# Reading a minibinder interface through its mutations

The surface this binder covers on 2-amino-4-hydroxy-6-hydroxymethyldihydropteridine pyrophosphokinase from Bacteroidales centres on an exposed strand and loop with hydrophobic side chains, flanked by helices that carry charged residues. The 80-residue minibinder meets it with two helices and the loop between them. All structures and binding outcomes here are computed, and none has been checked by experiment.

Target sequence: MSHTVFLAFGSNLGNRKENLSRALELLKHEGLKPVSVSLPVITAPEGFESSNQFLNSAAIFTTESSPFEVLKITQRIERTLGRMQKSHDGIYHDRTMDIDILFYDNETINTPELTIPHPKIAERLFVLRPLCEIAPLFRHPITGKTIRELLDSACRQ

Starting binder sequence: LTKEEVQKAIFEARGDVLQFYIDSEGDYNPEAIAIVEAFRPRLKKLEDMLDDGGEDISEEILEEIRDEALKIAEEARALR

Predicted starting complex, target first:
């Protein structure tokens, strides 16, 4: 049975656009079929004198996988990309690619390992901006607000 | 011409712009970013036109959106 999953991507280390490109390829290989992918958004990281800039994107896929199977897939891809970008002996505090699950259909899931909808969506411009490009009218299943409304609210704060 | 077909045309145009960015030189490329930022409002306008039209959107508007999406895709591919 086909389901719709919304993912957010963030990279602040290595070749960030290559990290995104490879993440999308690996997701497709795992059976997540892209429906829409946002353009990259470059955001300044929080921090004095930081030169790190995040590349952020959002995408929508169809999948046969359950929410927990998607979580395992995203975690495996994050580990794979970390190895490809850094030497194997480096301890990586930051991930070269963070992949967050934003929504899965209109479901709510609250477990220690997985919270859907993602609990921080309404606070994160670096998620809302790219997501609004591809799904402005999608309604958050808990708040009932569209992504556009959430973005407008976050921009006023 | 259907909303679904036009939505797919927008998706493919955005994909071509994304691929241009991915193919650009270096991890950070201000010139490539500026080009992406020039395409962004054109793609947003198409998405808004499709959304605002609702279920009863005219075929004339659908053709206008599809034609601009195809133009964006062609422009993005030409830059690579």
């Amino acid at each position: 049975m086909s389901h719709t999953v919304f993912l957010a991507f963030g990279s602040n280390l290595g070749n960030r656009k290559e990290n995104l490109s490879r993440a999308l390829e690996l997701l497709k290989h795992e059976g997540l079929k892209p429906v829409s992918v946002s353009l990259p958004v470059i955001t300044a990281p929080e921090g004095f004198e930081s030169s790190n800039q995040f590349l952020n994107s959002a995408a929508i896929f169809t999948t046969e996988s359950s929410p927990f199977e998607v979580l395992k897939i995203t975690q495996r891809i994050e580990r794979t990309l970390g190895r490809m970008q850094k030497s194997h002996d480096g301890i990586y505090h930051d991930r070269t690619m963070d992949i967050d699950i934003l929504f899965y259909d209109n479901e709510t899931i609250n477990t220690p390992e997985l919270t859907i909808p993602h609990p921080k969506i309404a606070e994160r411009l670096f998620v809302l901006r790219p997501l609004c490009e591809i799904a402005p009218l999608f309604r958050h299943p808990i708040t009932g607000k569209t992504i556009r409304e959430l973005l407008d609210s976050a921009c006023r704060q | 011409l259907t909303k679904e077909e036009v939505q797919k045309a927008i998706f493919e145009a955005r994909g071509d712009v994304l691929q241009f960015y991915i193919d650009s030189e270096g991890d950070y490329n201000p010139e490539a970013i500026a080009i992406v930022e020039a395409f962004r409002p054109r793609l947003k306008k198409l998405e808004d036109m499709l959304d605002d039209g609702g279920e009863d959107i005219s075929e004339e508007i659908l053709e206008e959106i599809r034609d601009e999406a195809l133009k964006i895709a062609e422009e993005a591919r030409a830059l690579r």

Each trial mutates the binder and is compared with the baseline, the best design up to that point.

## Trial 1: p.Glu47Phe and p.Asp48Asn

What happens when two neighbouring acids in helix 2 lose their charge? The pair is predicted to be strongly deleterious. In the baseline, binder Glu47 only grazes target Glu133, Ile134 and Pro136, while binder Asp48 forms a salt bridge with target Arg148. The variant cannot be placed reliably on the target. Losing the bridge or adding a bulky ring could each be responsible.

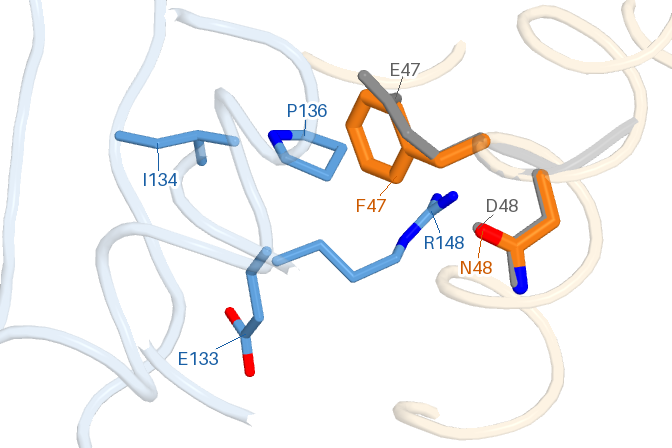
Mutations p.Glu47Phe and p.Asp48Asn are overlaid on the earlier design's pose, with old side chains gray, new ones orange, and target Glu133, Ile134, Pro136 and Arg148 blue. Dashes in these pictures mark polar contacts in a single prediction; the discussion ignores those that don't recur across predictions.

## Trial 2: p.Tyr21Ile

How does a branched side chain compare with this aromatic ring in helix 1? The mutation is predicted to be neutral, and the baseline stays. Binder Tyr21 rests against target Lys17 and Pro40, whereas isoleucine meets target Pro40 and Ile42. Binder Tyr28 also reaches target Thr43, and binder Arg40 gains a hydrogen bond to the target's Leu39 backbone. These gains may offset the lost lysine contact.

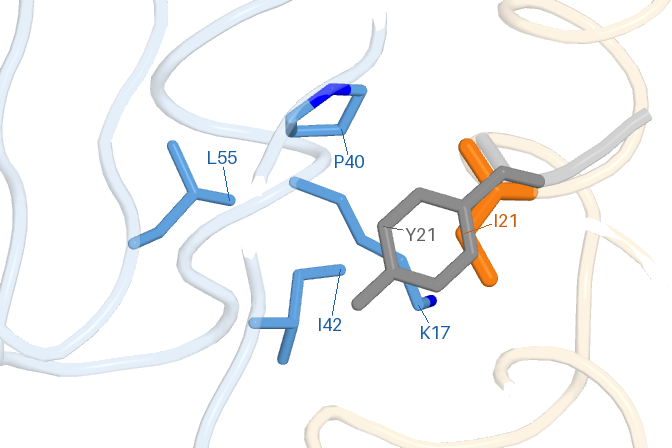
Mutation p.Tyr21Ile is shown with target Lys17, Pro40, Ile42 and Leu55.

## Trial 3: p.Ser24Met and p.Glu37Ala

What follows from enlarging a loop residue while trimming one in helix 2? The design ranks far worse. The backbone of binder Ser24 originally hydrogen-bonds to target Lys17, and binder Glu37 hardly reaches target Pro40. With no dependable bound arrangement for the variant, the cause remains open: methionine might disturb the loop, or the glutamate might matter beyond its contacts.

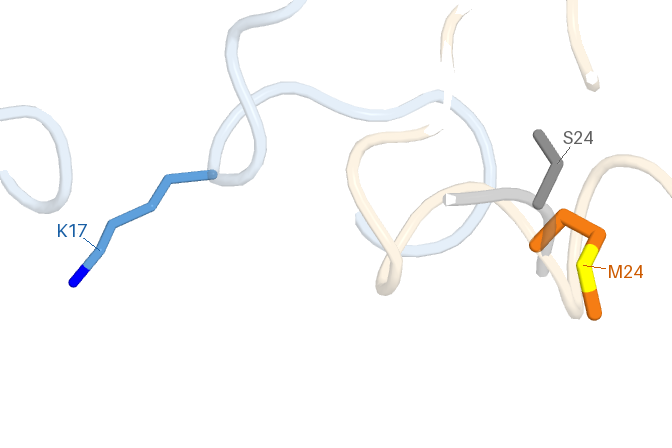
Mutation p.Ser24Met is shown beside target Lys17.

## Trial 4: p.Glu25Ala and p.Glu47Gln

What is the effect of removing one negative charge from the loop and another from helix 2? Predicted binding is stronger, and both mutations enter the baseline. Binder position 25 only brushes target Lys17, before and after. Binder Gln47 settles against target Pro136, which the glutamate merely skimmed, and binder Asp52 gains a salt bridge with target Arg148. A neutral amide may be easier to bury beside proline than a carboxylate, although neither mutation can be credited alone.

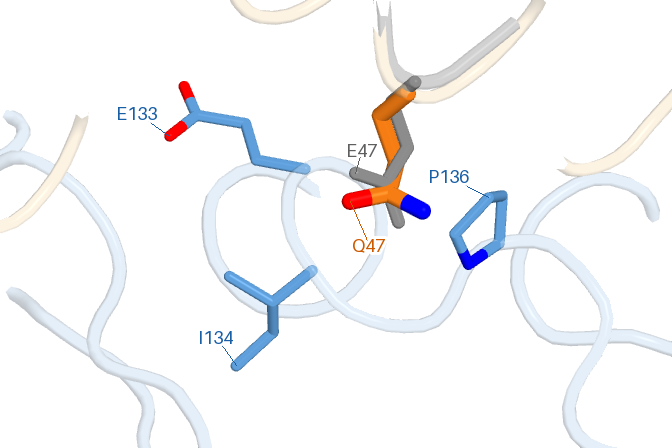
Mutation p.Glu47Gln is shown with target Glu133, Ile134 and Pro136.

## Trial 5: p.Ile22Gln

How does a polar side chain fare near the end of helix 1? Predicted affinity is about the same, so isoleucine stays. Glutamine keeps the contact with target Ser21 but loses the backbone hydrogen bond to target Lys17. Binder Ser24 gains a bond to that lysine, perhaps compensating, while binder Arg14 loses its bond to target Ser36.

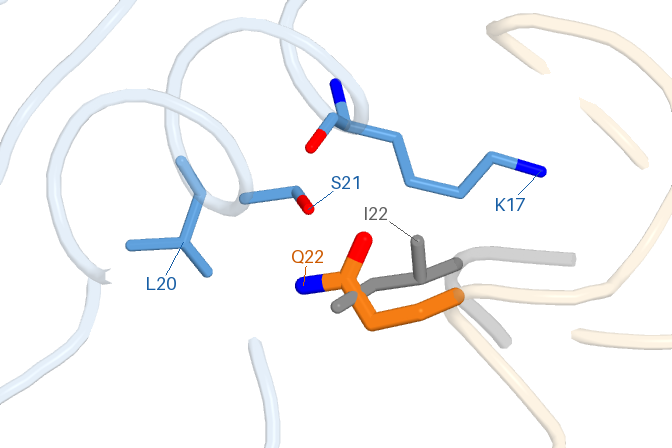
Mutation p.Ile22Gln is shown with target Lys17, Leu20 and Ser21.

## Trial 6: p.Gly26Asn

Does giving the loop glycine a side chain matter? The modelled interaction is essentially unchanged, and the mutation is not kept. Either residue hydrogen-bonds to target Lys17 through its backbone, so that bond does not appear to require glycine. Binder Tyr21 and Ser24 gain hydrogen bonds to the same lysine as binder Ile22 loses its own.

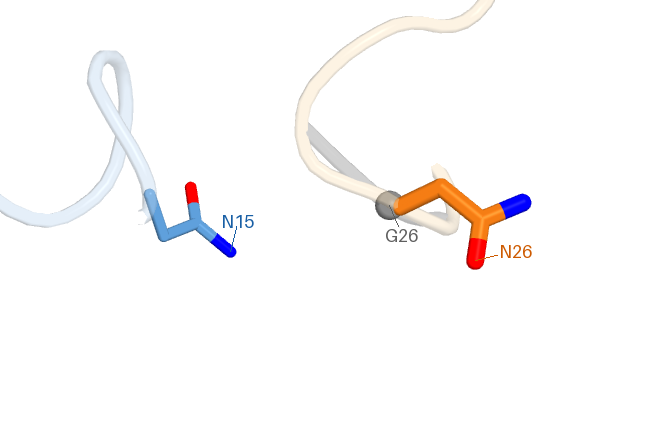
Mutation p.Gly26Asn is shown beside target Asn15.

## Trial 7: p.Asp27Ser

What happens when serine replaces the loop aspartate? The design ranks about the same, leaving the baseline in place. Binder Asp27 lies against target Asn15 and Arg16, forming a salt bridge with the arginine and a hydrogen bond to its backbone. Serine retains only the asparagine contact, while binder Tyr28 picks up target Gln53. The bridge may be worth little overall, as is common where water competes for charged groups.

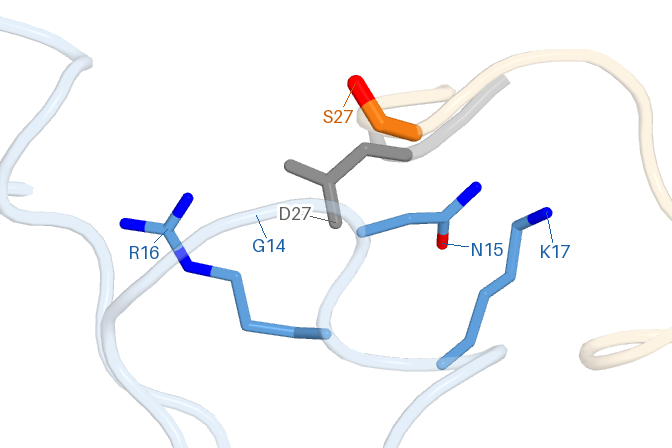
Mutation p.Asp27Ser is shown with target Gly14, Asn15, Arg16 and Lys17.

## Trial 8: p.Gly15Ala and p.Tyr21Val

How does helix 1 respond to gaining a methyl group and trading a ring for valine? The combination is predicted to be neutral and is set aside. Binder position 15 has no persistent target contact with either residue. Valine keeps target Pro40 but gives up target Lys17. New contacts may balance this: binder Tyr28 meets target Thr43, and binder Arg40 and Leu43 add interactions with target Leu39.

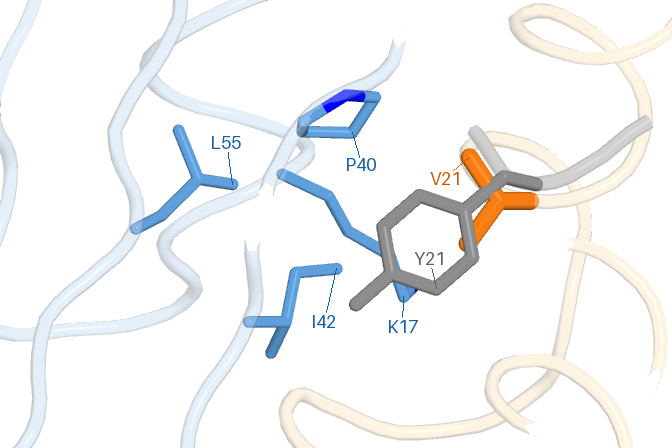
Mutation p.Tyr21Val from the paired variant is shown with target Lys17, Pro40, Ile42 and Leu55.

## Trial 9: p.Tyr21Val

What does that valine do alone? Predicted binding again matches the baseline, which keeps its tyrosine. Valine touches target Pro40 without the tyrosine's reach to target Lys17, and binder Asp51 gains contact with target Pro136. Together with the isoleucine result, this suggests that a branched hydrophobic side chain against target Pro40 is enough here.

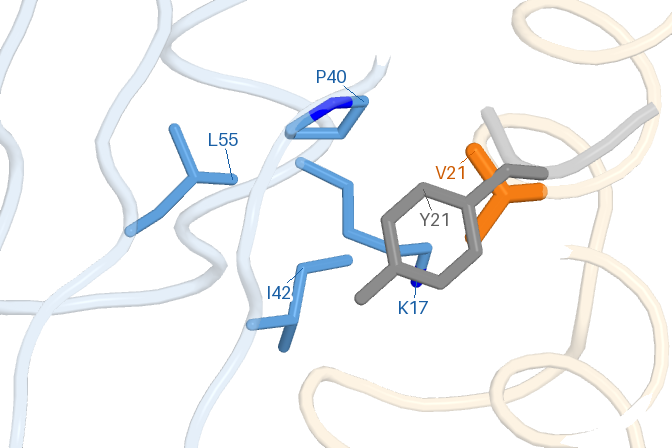
Mutation p.Tyr21Val alone is shown with target Lys17, Pro40, Ile42 and Leu55.

## Trial 10: p.Val17Tyr

What comes of replacing a helix 1 valine with a large aromatic residue? Predicted affinity is much lower. Binder Val17 nestles against target Leu39, whereas tyrosine makes only glancing contact despite its size. The ring probably cannot fit the space that suits a compact hydrophobic side chain.

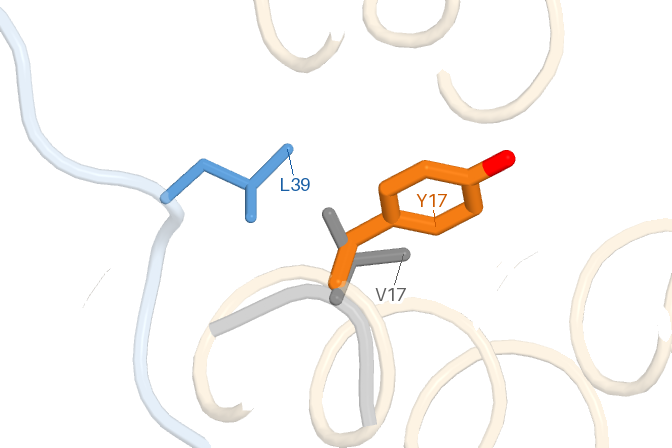
Mutation p.Val17Tyr is shown beside target Leu39.

## Trial 11: p.Ser24Ala

Does the hydroxyl of this loop serine matter? Its removal is predicted to be neutral, and the baseline is retained. Alanine preserves the backbone hydrogen bond to target Lys17, which probably explains the tolerance. Binder Tyr21 adds a backbone bond to that lysine, and binder Tyr28 touches target Thr43.

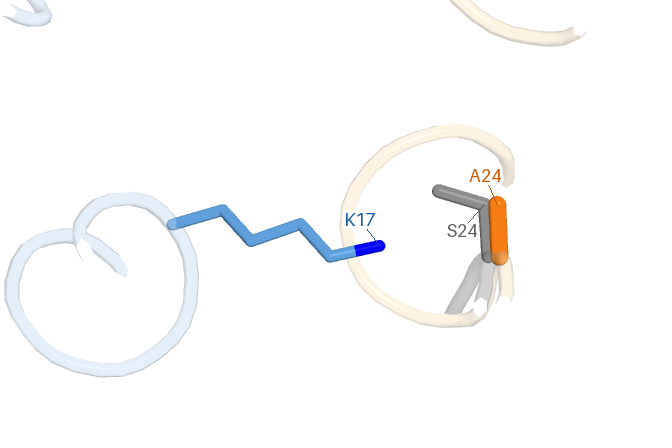
Mutation p.Ser24Ala is shown beside target Lys17.

## Trial 12: p.Val17Thr and p.Ile22Val

How do two substitutions that preserve side-chain branching in helix 1 fare? The modelled interaction gets far weaker. In the baseline, binder Val17 contacts target Leu39, and binder Ile22 contacts target Ser21 while its backbone bonds to target Lys17. The variant has no trustworthy docking arrangement. A hydroxyl beside the hydrophobic leucine is a plausible cause, since position 22 tolerates glutamine, but the trial does not separate the mutations.

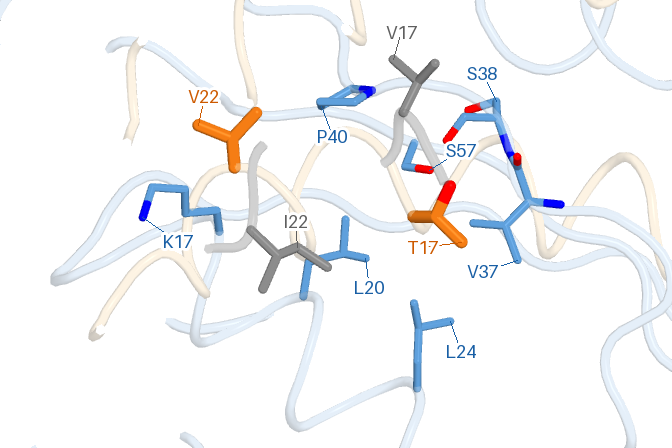
Mutations p.Val17Thr and p.Ile22Val are overlaid on the earlier design's pose, with target residues including Lys17, Leu20, Val37 and Pro40.

## Trial 13: p.Ile22Phe

What does an aromatic ring do at this helix 1 position? The design ranks level with the baseline and is not carried forward. Phenylalanine keeps target Ser21 and spreads across target Lys17, Leu20 and Leu24. Its backbone loses the hydrogen bond to the lysine, while binder Ser24 gains one. Broader contact does not necessarily raise predicted affinity.

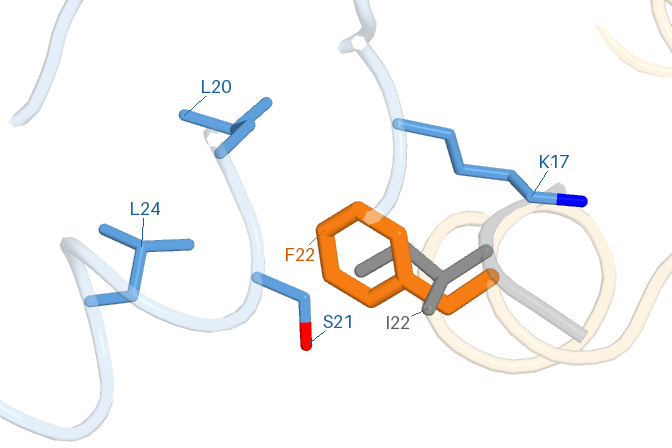
Mutation p.Ile22Phe is shown with target Lys17, Leu20, Ser21 and Leu24.

## Trial 14: p.Tyr21Ala and p.Ser24Thr

What happens with alanine in helix 1 and threonine in the loop? Predicted binding is much weaker. Neither new residue holds a steady contact, so position 21 loses target Lys17 and Pro40, and position 24 loses its backbone bond to the lysine. Binder Ile22 and Gly26 also lose their bonds to it, and binder Asp27 loses its salt bridge with target Arg16, although binder Tyr28 gains target Gln53. Reduced packing, a branched residue in the turn, or both may displace the loop.

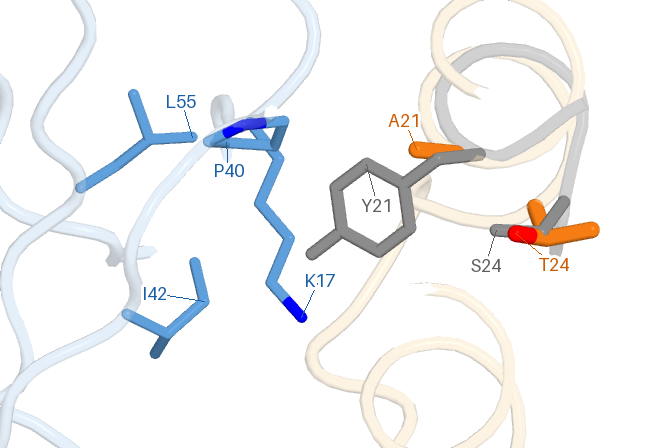
Mutations p.Tyr21Ala and p.Ser24Thr are shown with target Lys17, Pro40, Ile42 and Leu55.

## Trial 15: p.Asp51Phe

How does a hydrophobic ring compare with an acid late in helix 2? Predicted affinity hardly moves, and aspartate stays. Phenylalanine adds target Pro136 to the existing contact with target Leu137, and binder Leu43 meets target Leu39. The ring suits these nonpolar neighbours chemically, so the contacts do not explain the lack of gain.

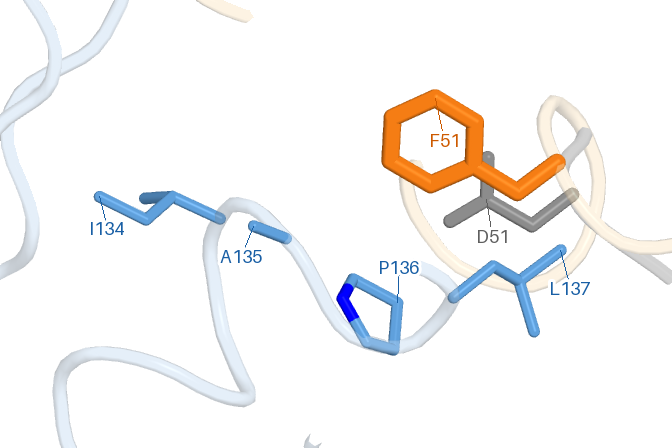
Mutation p.Asp51Phe is shown with target Ile134, Ala135, Pro136 and Leu137.

## Trial 16: p.Phe11Asn

What results from exchanging a helix 1 phenylalanine for a small amide? The mutation is predicted to be beneficial and joins the baseline. Binder Phe11 leans on target Val35 and Ser36. Asparagine stays against the serine and hydrogen-bonds both to it and to the valine's backbone. This stretch of strand offers polar groups that an amide can satisfy and a phenyl ring cannot, which probably accounts for the gain.

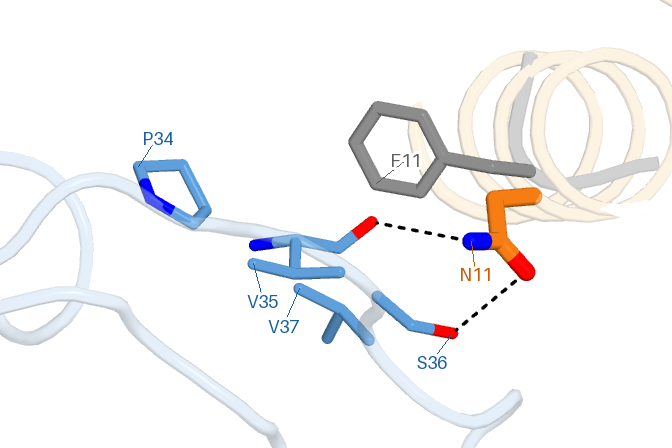
Mutation p.Phe11Asn is shown with target Pro34, Val35, Ser36 and Val37.

## Trial 17: p.Asp16Ala

Does replacing a helix 1 aspartate with alanine make a difference? The modelled interaction stays about as strong, and the mutation is not adopted. Neither residue engages the target consistently, which fits the result. Binder Asn11 loses its hydrogen bond to target Ser36, suggesting that this particular bond is dispensable.

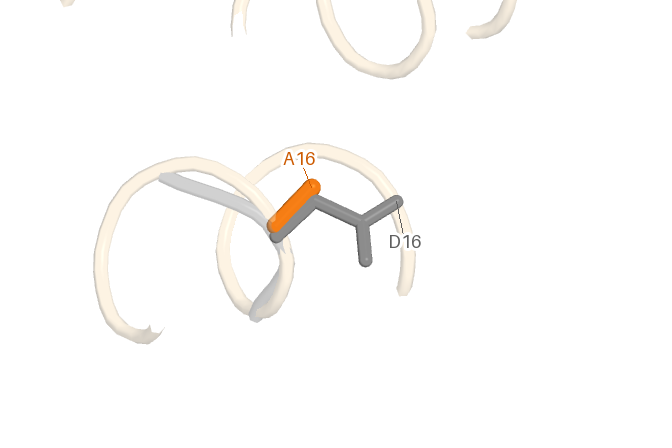
Mutation p.Asp16Ala is shown with no target residue near enough to draw.

## The resulting design

The best design comes from trial 16 and carries p.Phe11Asn, p.Glu25Ala and p.Glu47Gln. It ranks far better than the starting binder, and its interface is predicted with confidence.

Final binder sequence: LTKEEVQKAINEARGDVLQFYIDSAGDYNPEAIAIVEAFRPRLKKLQDMLDDGGEDISEEILEEIRDEALKIAEEARALR

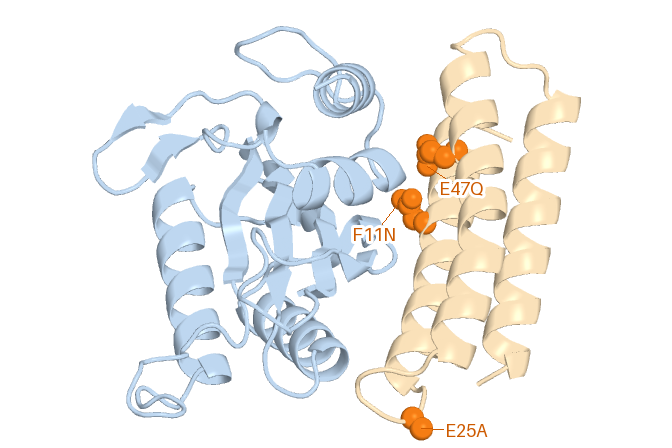
The whole final complex shows the target in pale blue and the binder in pale orange, with side chains that differ from the start as orange spheres.

## What this target wants from a binder

At the centre, the predictions favor compact hydrophobic packing around target Leu39, supplied by binder Val17 and Val36, with binder Leu18 against target Val37. Binder Arg14 and Arg40 border this patch with hydrogen bonds, and the latter forms a salt bridge with target Glu133. Of these binder positions only 17 is varied, so the case for the others rests on modelled contacts.

Around target Lys17, the predictions favor a turn that presents the backbones of binder residues 22, 24 and 26. Serine or alanine suits position 24, and isoleucine, glutamine or phenylalanine suits position 22. Position 21 accepts tyrosine, isoleucine or valine, all of which reach target Pro40.

Elsewhere, they favor asparagine at binder position 11, bonding to the target's strand, and the combination of binder Ala25 with Gln47, the latter against target Pro136. The best design also keeps acids at binder positions 48 and 52, facing target Arg148.

The predictions argue against a bulky ring at binder position 17. They also disfavor, as pairs, binder Thr17 with Val22, Ala21 with Thr24, Met24 with Ala37, and Phe47 with Asn48. Extra aromatic surface at binder position 22 or 51 brings no predicted advantage.